# Side-chain swaps in a minibinder for a pyridoxamine 5'-phosphate oxidase domain

The target is a pyridoxamine 5'-phosphate oxidase N-terminal domain-containing protein from Sphaerotilaceae: MLLFARDFTMNNTPDGMKPALTPSRMDRRLVELLRARRTLALGTLDETGAPAVSMAPWALDPAGPDLIVLISALAAHTRQLMTHPRASALICADEEATDSVHALARATLQVEALHPEPGSDDARAALATYIARHPAGEMLASLPDFRVVRLRVQAARQIAGFGAARDVSAARLRELLRESDNSAT

The starting design is a 70-residue minibinder: NDDGESPEDKEERIRKEKRYVAELVSIYTLLNDQKQELRKRIKESGGKDKKLKELLKAVTALQEKLVEQF

This is the structural model for those sequences.
Amino acid sequence: MLLFARDFTMNNTPDGMKPALTPSRMDRRLVELLRARRTLALGTLDETGAPAVSMAPWALDPAGPDLIVLISALAAHTRQLMTHPRASALICADEEATDSVHALARATLQVEALHPEPGSDDARAALATYIARHPAGEMLASLPDFRVVRLRVQAARQIAGFGAARDVSAARLRELLRESDNSAT
Amino acid sequence: NDDGESPEDKEERIRKEKRYVAELVSIYTLLNDQKQELRKRIKESGGKDKKLKELLKAVTALQEKLVEQF
């Protein structure tokens, strides 16, 4: 006994409207966004508790998942992350690649800063991951004020397009990133 | 042009090289900002902070090394 489900054709809707984004399409868009974008906007707290925003290049470690940054002890966001490790990262599609800012794909990630000890295996692994993404970063890493920080993802809010928003857990994001690595062409 | 490299592979290599060069230019600019901040902090310390002076030397040396790659 075998039930043959009719093939799921992506035929037009009765009135020609495009179908809403499916969970699997939203999954693919999230992974594509994280793979394509090379910088993030970082939200931190200053010494008065007020929000501050900065920019950083980043590299992905899917096992956390972690957003790995290489930042200077001279920069305000480095001290701010040491003082208040909970932070937020916005990764946003290129505005020039869209006709509508309201449909701009983006992810807001709640993160916690982890500071690998200088000289440790953890710091070397994080740095290697960063340099693989940003080879020029090896020059910055030679300076004594630069250090790697792992922004460990706690949760994410995805906007995949107009009307296509959802929460994504850290565990689910880890699973999606692992699946993408295994099926990468 | 060389053996085993398709036109698409050549275009990707050129894009990566351009990105790398652009990143070096950005690093040069960042090092200028760092030197300016370090000079400010050294002045505020009355010229007495040896660690900041050593860092300024390291940043300056890296920037000189970077110029050799342009």

The target site includes a helical stretch bearing Pro135, Ala136, Met139 and Leu140, followed by Leu143, Pro144, Asp145 and Phe146. Arg38, Ser72, Leu74 and Arg79 complete the main features. The binder meets this surface with two helices.

Every structure and outcome here is computed rather than measured. Each variant is built on the best design so far and compared with it, and only an improvement is carried forward.

## Leu38 to Met, Leu55 to Arg, Leu66 to Phe

The binder's Leu38, on helix 1, rests against target Leu74. On helix 2, Leu55 touches target Leu74, Pro144 and Asp145, and Leu66 touches Met139. How do these swaps affect the thermodynamic favourability of binding?

Prediction: It goes down. The binder shifts, none of the new side chains holds a contact, and its Gln34 loses hydrogen bonds to target Ser72 and Asp145. The leucines probably help seat the helices.

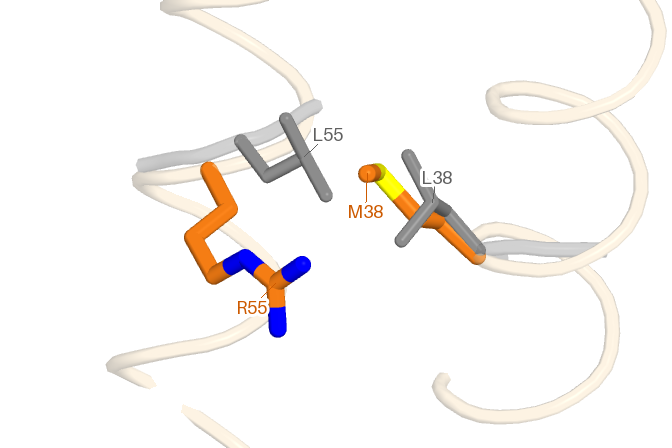
Leu55 to Arg and Leu38 to Met, with the old binder overlaid on the new pose; close-ups show old side chains gray, new ones orange and any target residues blue. The close-ups each come from a single predicted structure, whose polar contacts are dashed; only those that persist from model to model count as bonds in the text.

## Arg19 to Gln, Tyr20 to Leu, Lys43 to Ala

On helix 1, Arg19 lies against target Arg38 despite their like charges, Tyr20 covers target Pro135 and Ala136, and Lys43 has no lasting contact. Do these swaps sacrifice binding strength?

Prediction: Yes, a great deal. None of the replacements engages the target. Aromatic rings stack well on proline, so losing Tyr20 is a plausible cause, though not an isolated one.

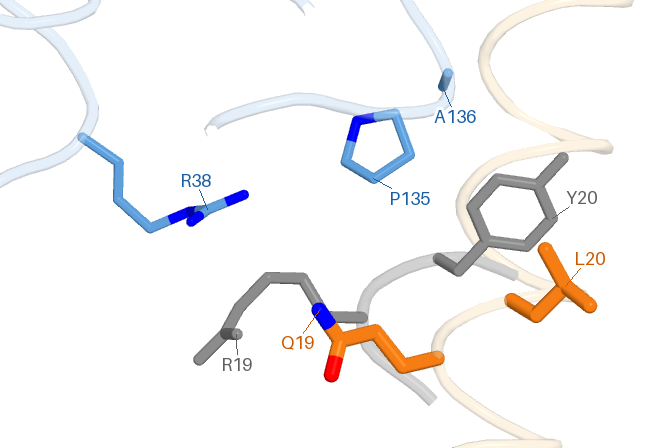
Tyr20 to Leu and Arg19 to Gln beside target Arg38, Pro135 and Ala136.

## Tyr20 to Asn, Leu24 to Ile, Ile27 to Asp

These binder residues face the target helix: Tyr20 at Pro135 and Ala136, Leu24 grazing Ala136 and Met139, and Ile27 at Ala136 and Leu140. Do the swaps compromise recognition of the target?

Prediction: Yes, recognition suffers. The binder adopts a different pose, with all three positions disengaged. Polar Asn and charged Asp are likely poor partners for this nonpolar patch.

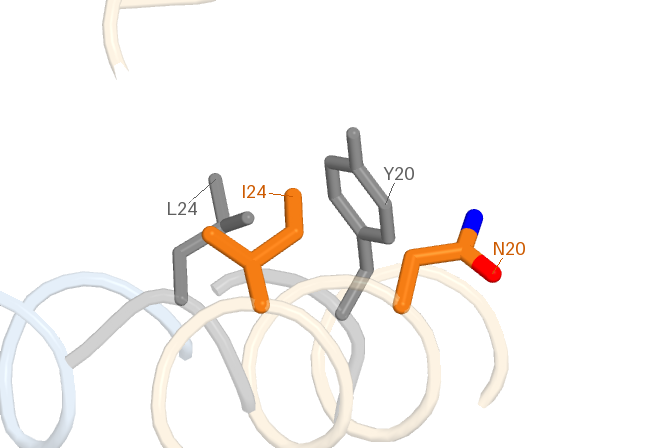
Tyr20 to Asn and Leu24 to Ile, with the old binder overlaid on the new pose.

## Ile27 to Met, Gln69 to Arg

The binder's Ile27 sits on target Ala136 and Leu140, while Gln69, at the end of helix 2, brushes Met139. What happens to the favourability of binding?

Prediction: It falls. Met27 keeps both partners, and both new residues reach target Met139, so the contacts do not explain the decline.

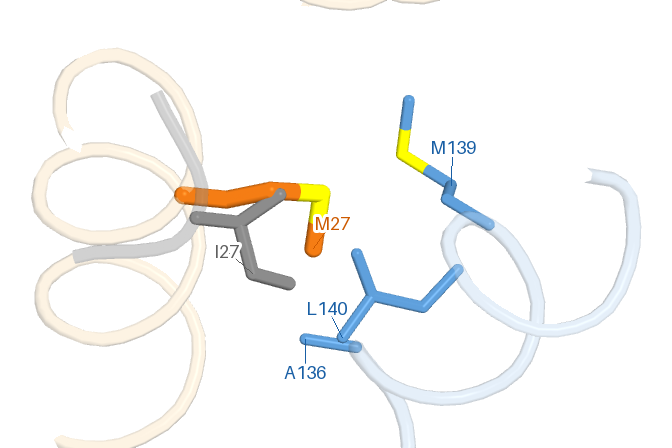
Ile27 to Met with target Ala136, Met139 and Leu140.

## Leu38 to Arg, Leu55 to Gln

Both binder leucines touch target Leu74, and Leu55 also meets Pro144 and Asp145. Is binding strength sacrificed?

Prediction: Yes, severely. No reliable bound arrangement emerges. Placing two polar side chains around target Leu74 probably spoils a hydrophobic cluster.

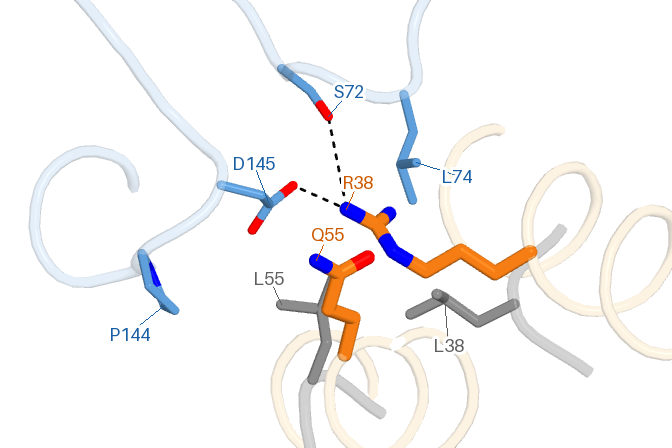
Leu55 to Gln and Leu38 to Arg near target Ser72, Leu74, Pro144 and Asp145.

## Leu24 to Glu, Ile27 to Val

The binder's Leu24 skims target Ala136 and Met139, one turn from Ile27 on Ala136 and Leu140. Is recognition compromised?

Prediction: Yes, badly. Glu24 finds no partner, and Val27 touches target Met139 and Leu140 but not Ala136. The binder's Tyr20 also leaves Ala136, and Arg19 leaves target Arg38. A new charge and a shorter side chain may together loosen this part of helix 1.

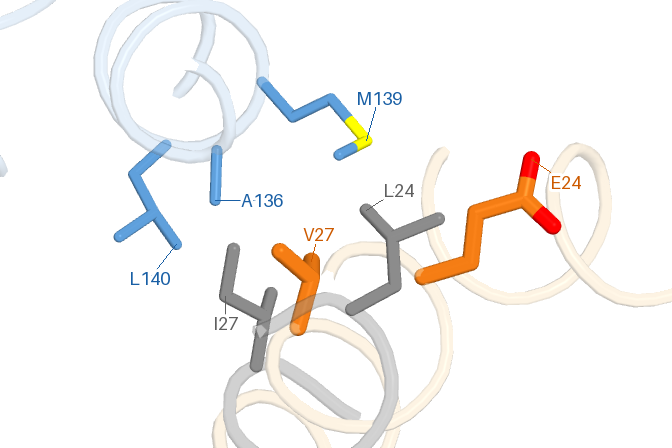
Ile27 to Val and Leu24 to Glu facing target Ala136, Met139 and Leu140.

## Leu24 to Ile, Leu66 to Met

The binder's Leu24 lightly touches target Ala136 and Met139, and Leu66 leans on Met139. How does the favourability of binding respond?

Prediction: It is essentially unaffected, so the starting design stays. Ile24 sits more firmly on both partners, and Met66 keeps target Met139. These positions seem to tolerate similarly sized hydrophobic residues.

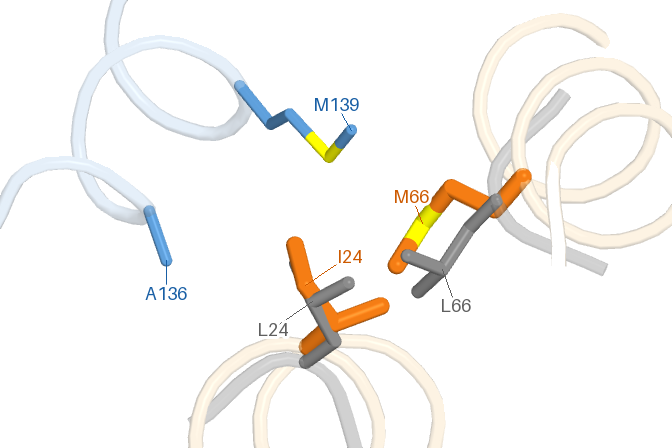
Leu24 to Ile and Leu66 to Met with target Ala136 and Met139.

## Leu31 to Val, Val59 to Phe, Leu66 to Met

On helix 1, Leu31 grazes target Leu140 and Leu143. On helix 2, Val59 contacts target Leu143 and Leu66 contacts Met139. Do these swaps cost binding strength?

Prediction: Yes, heavily. Phe59 spreads across target Leu74, Leu143 and Asp145, while Val31 and Met66 make only faint contact. The binder's Leu24 and Ala58 gain packing, but Gln34 and Leu55 lose target Leu74, and Gln34 loses its bond to Asp145. The ring may crowd out its neighbours.

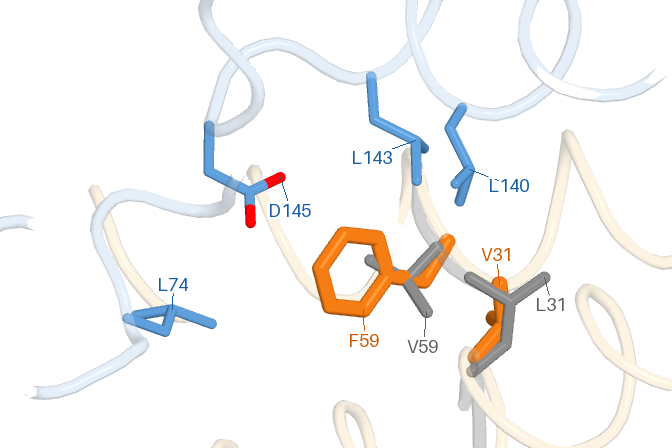
Val59 to Phe and Leu31 to Val among target Leu74, Leu140, Leu143 and Asp145.

## Tyr20 to Glu, Glu23 to Tyr, Leu55 to Ile

The binder's Tyr20 covers target Pro135 and Ala136. Glu23 touches Ala136 and forms a salt bridge with target Arg38, and Leu55 meets Leu74, Pro144 and Asp145. Does recognition suffer?

Prediction: Yes, greatly. The binder has no dependable placement. Moving the ring along one turn apparently cannot replace the original stacking and charge pair, though Ile55 may contribute.

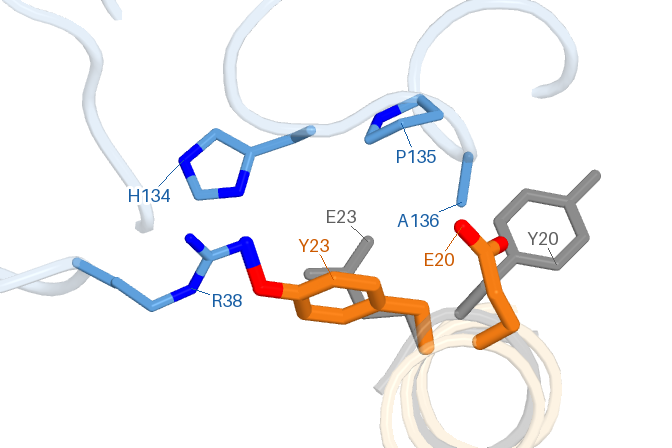
Glu23 to Tyr and Tyr20 to Glu near target Arg38, His134, Pro135 and Ala136.

## Leu24 to Ala, Arg41 to His, Gln69 to Phe

The binder's Arg41, on helix 1, hydrogen-bonds to the backbone of target Leu74. Leu24 skims target Ala136 and Met139, and Gln69 skims Met139. How is the favourability of binding affected?

Prediction: It drops sharply. The binder sits differently, and none of the three holds a contact. Ala and His may be too short to reach the former partners.

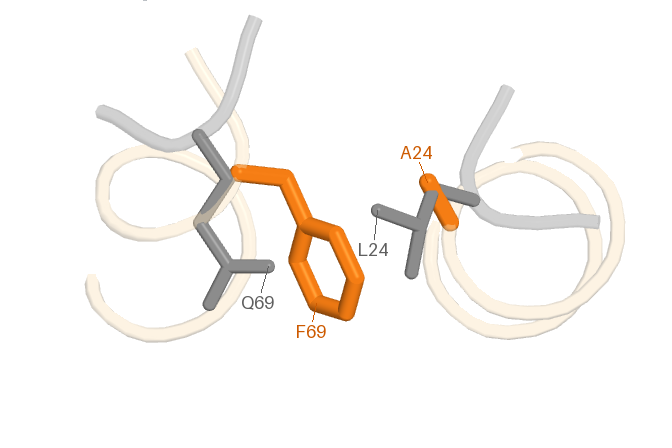
Leu24 to Ala and Gln69 to Phe, with the old binder overlaid on the new pose.

## Val25 to Pro, Thr29 to Val, Gln34 to Lys

On helix 1, Val25 and Thr29 have no lasting target contact. Gln34 hydrogen-bonds to target Ser72 and Asp145 and touches Leu74 and Phe146. Is binding strength sacrificed?

Prediction: Yes, it weakens. Lys34 keeps target Ser72, touches Leu143 and forms a salt bridge with Asp145. However, the binder's Ile27 loses target Leu140, and Leu38 and Leu55 lose Leu74. Proline lacks a backbone hydrogen-bond donor, so Pro25 may distort the helix.

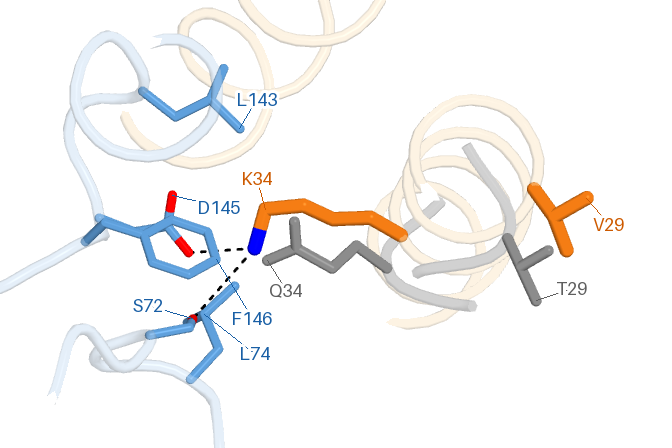
Gln34 to Lys and Thr29 to Val with target Ser72, Leu74, Leu143, Asp145 and Phe146.

## Glu23 to Asp, Gln34 to Lys, Gln69 to Lys

The binder's Glu23 pairs with target Arg38 and touches Ala136. Gln34 bonds to target Ser72 and Asp145, and Gln69 brushes Met139. Is recognition compromised?

Prediction: No, recognition improves, and this becomes the best design so far. Lys34 forms a salt bridge with target Asp145 and touches Leu143. Lys69 lies along target Met139, and Leu24 settles onto Ala136. Asp23 gives up the salt bridge, and binder residues 38, 41 and 55 let go of target Leu74.

The new charge pair plausibly helps, with its benefit masked in the proline variant, but no swap is tested alone.

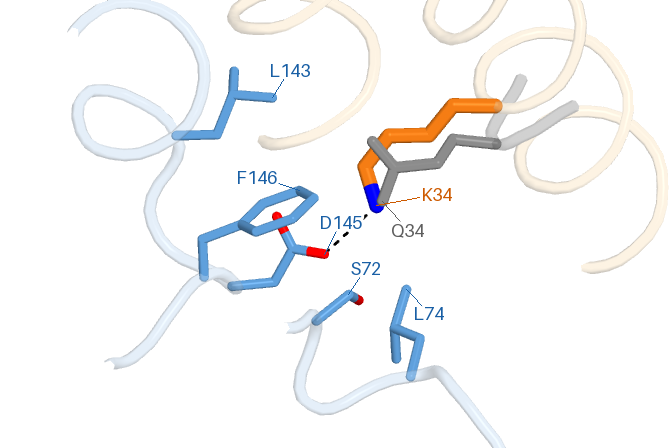
Gln34 to Lys with target Ser72, Leu74, Leu143, Asp145 and Phe146.

## Val59 to Ile, Leu62 to Tyr, Lys69 to Arg

Along helix 2 of the best design so far, Val59 meets target Leu143, Leu62 spans Met139 and Leu143, and Lys69 meets Met139. What happens to the favourability of binding?

Prediction: It falls steeply, and no convincing pose remains. All three side chains grow, which may overfill a snug fit.

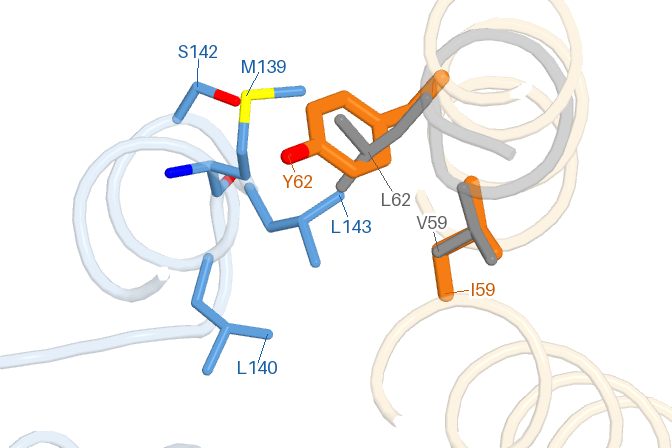
Leu62 to Tyr and Val59 to Ile near target Met139, Leu140, Ser142 and Leu143.

## Lys34 to Arg, Lys69 to Arg

The binder's Lys34 pairs with target Asp145 and touches Leu143, while Lys69 rests on Met139. Do these swaps sacrifice strength?

Prediction: Yes, strength declines. Arg34 loses the salt bridge and only brushes target Ser72 and Leu74, while Arg69 just grazes Met139. The charges are unchanged, so arginine's longer reach and broad tip probably fit less well.

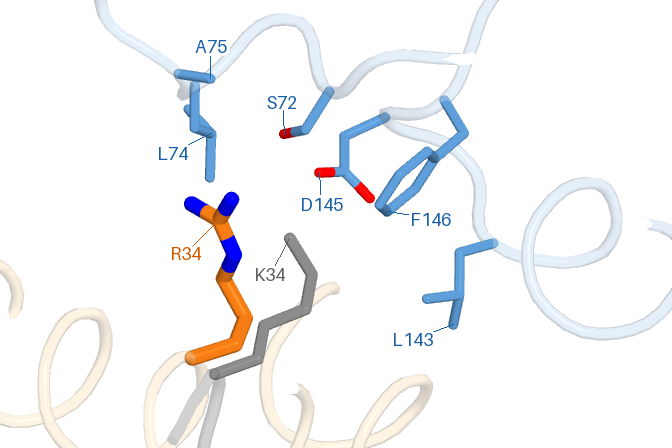
Lys34 to Arg near target Ser72, Leu74, Leu143 and Asp145.

## Ala58 to Leu, Leu66 to Ile

On helix 2, Ala58 makes faint contact with target Leu143 and Pro144, and Leu66 leans on Met139. Is recognition compromised?

Prediction: No, recognition improves, and both swaps are kept. Leu58 lies against target Pro144, Ile66 eases away from Met139, and the binder's Arg41 regains its bond to the target Leu74 backbone. Leu58 probably fills space that alanine leaves open, though its effect is not isolated.

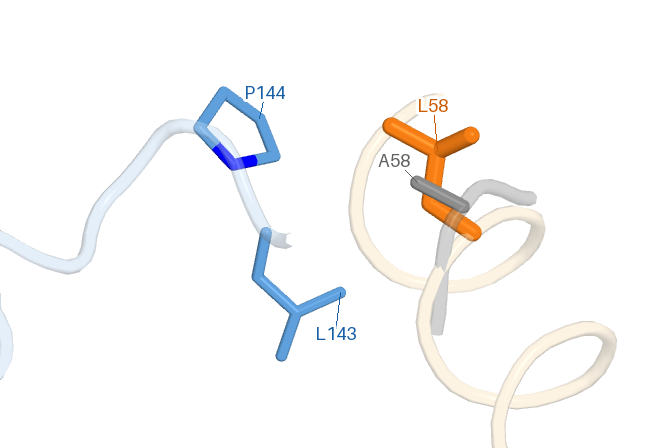
Ala58 to Leu with target Leu143 and Pro144.

## What this target wants

The best design overall carries Glu23 to Asp, Gln34 to Lys, Ala58 to Leu, Leu66 to Ile and Gln69 to Lys. It is predicted to bind far better than the start, with a confidently modelled interface.

Its sequence is: NDDGESPEDKEERIRKEKRYVADLVSIYTLLNDKKQELRKRIKESGGKDKKLKELLKLVTALQEKIVEKF

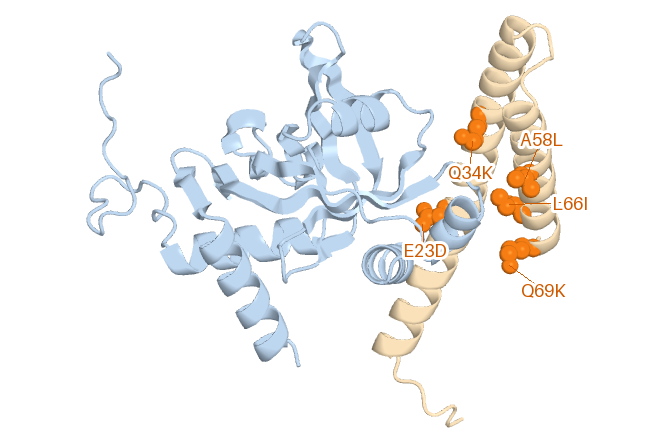
The final complex, with the target pale blue, the binder pale orange and side chains that differ from the start as orange spheres.

On binder helix 1, the predictions favor an aromatic Tyr20 over target Pro135 and Ala136, with hydrophobic Leu24 and Ile27 covering Ala136 and Leu140. Polar anchoring comes from Lys34, bonded to target Ser72 and Asp145, and Arg41, reaching the Leu74 backbone. Arg19 and Arg41 appear to tolerate the nearby like charges of target Arg38 and Arg79.

On helix 2, they favor aliphatic side chains: Leu55 and Leu58 at target Pro144, Val59 and Leu62 at Leu143, and Leu62 and the stem of Lys69 at Met139.

Because swaps come in groups, the cautions are inferences. The predictions disfavor polar replacements at binder positions 20, 24, 27, 38 and 55, aromatic bulk at 59 and 62, arginine at 34 and 69, and proline within helix 1.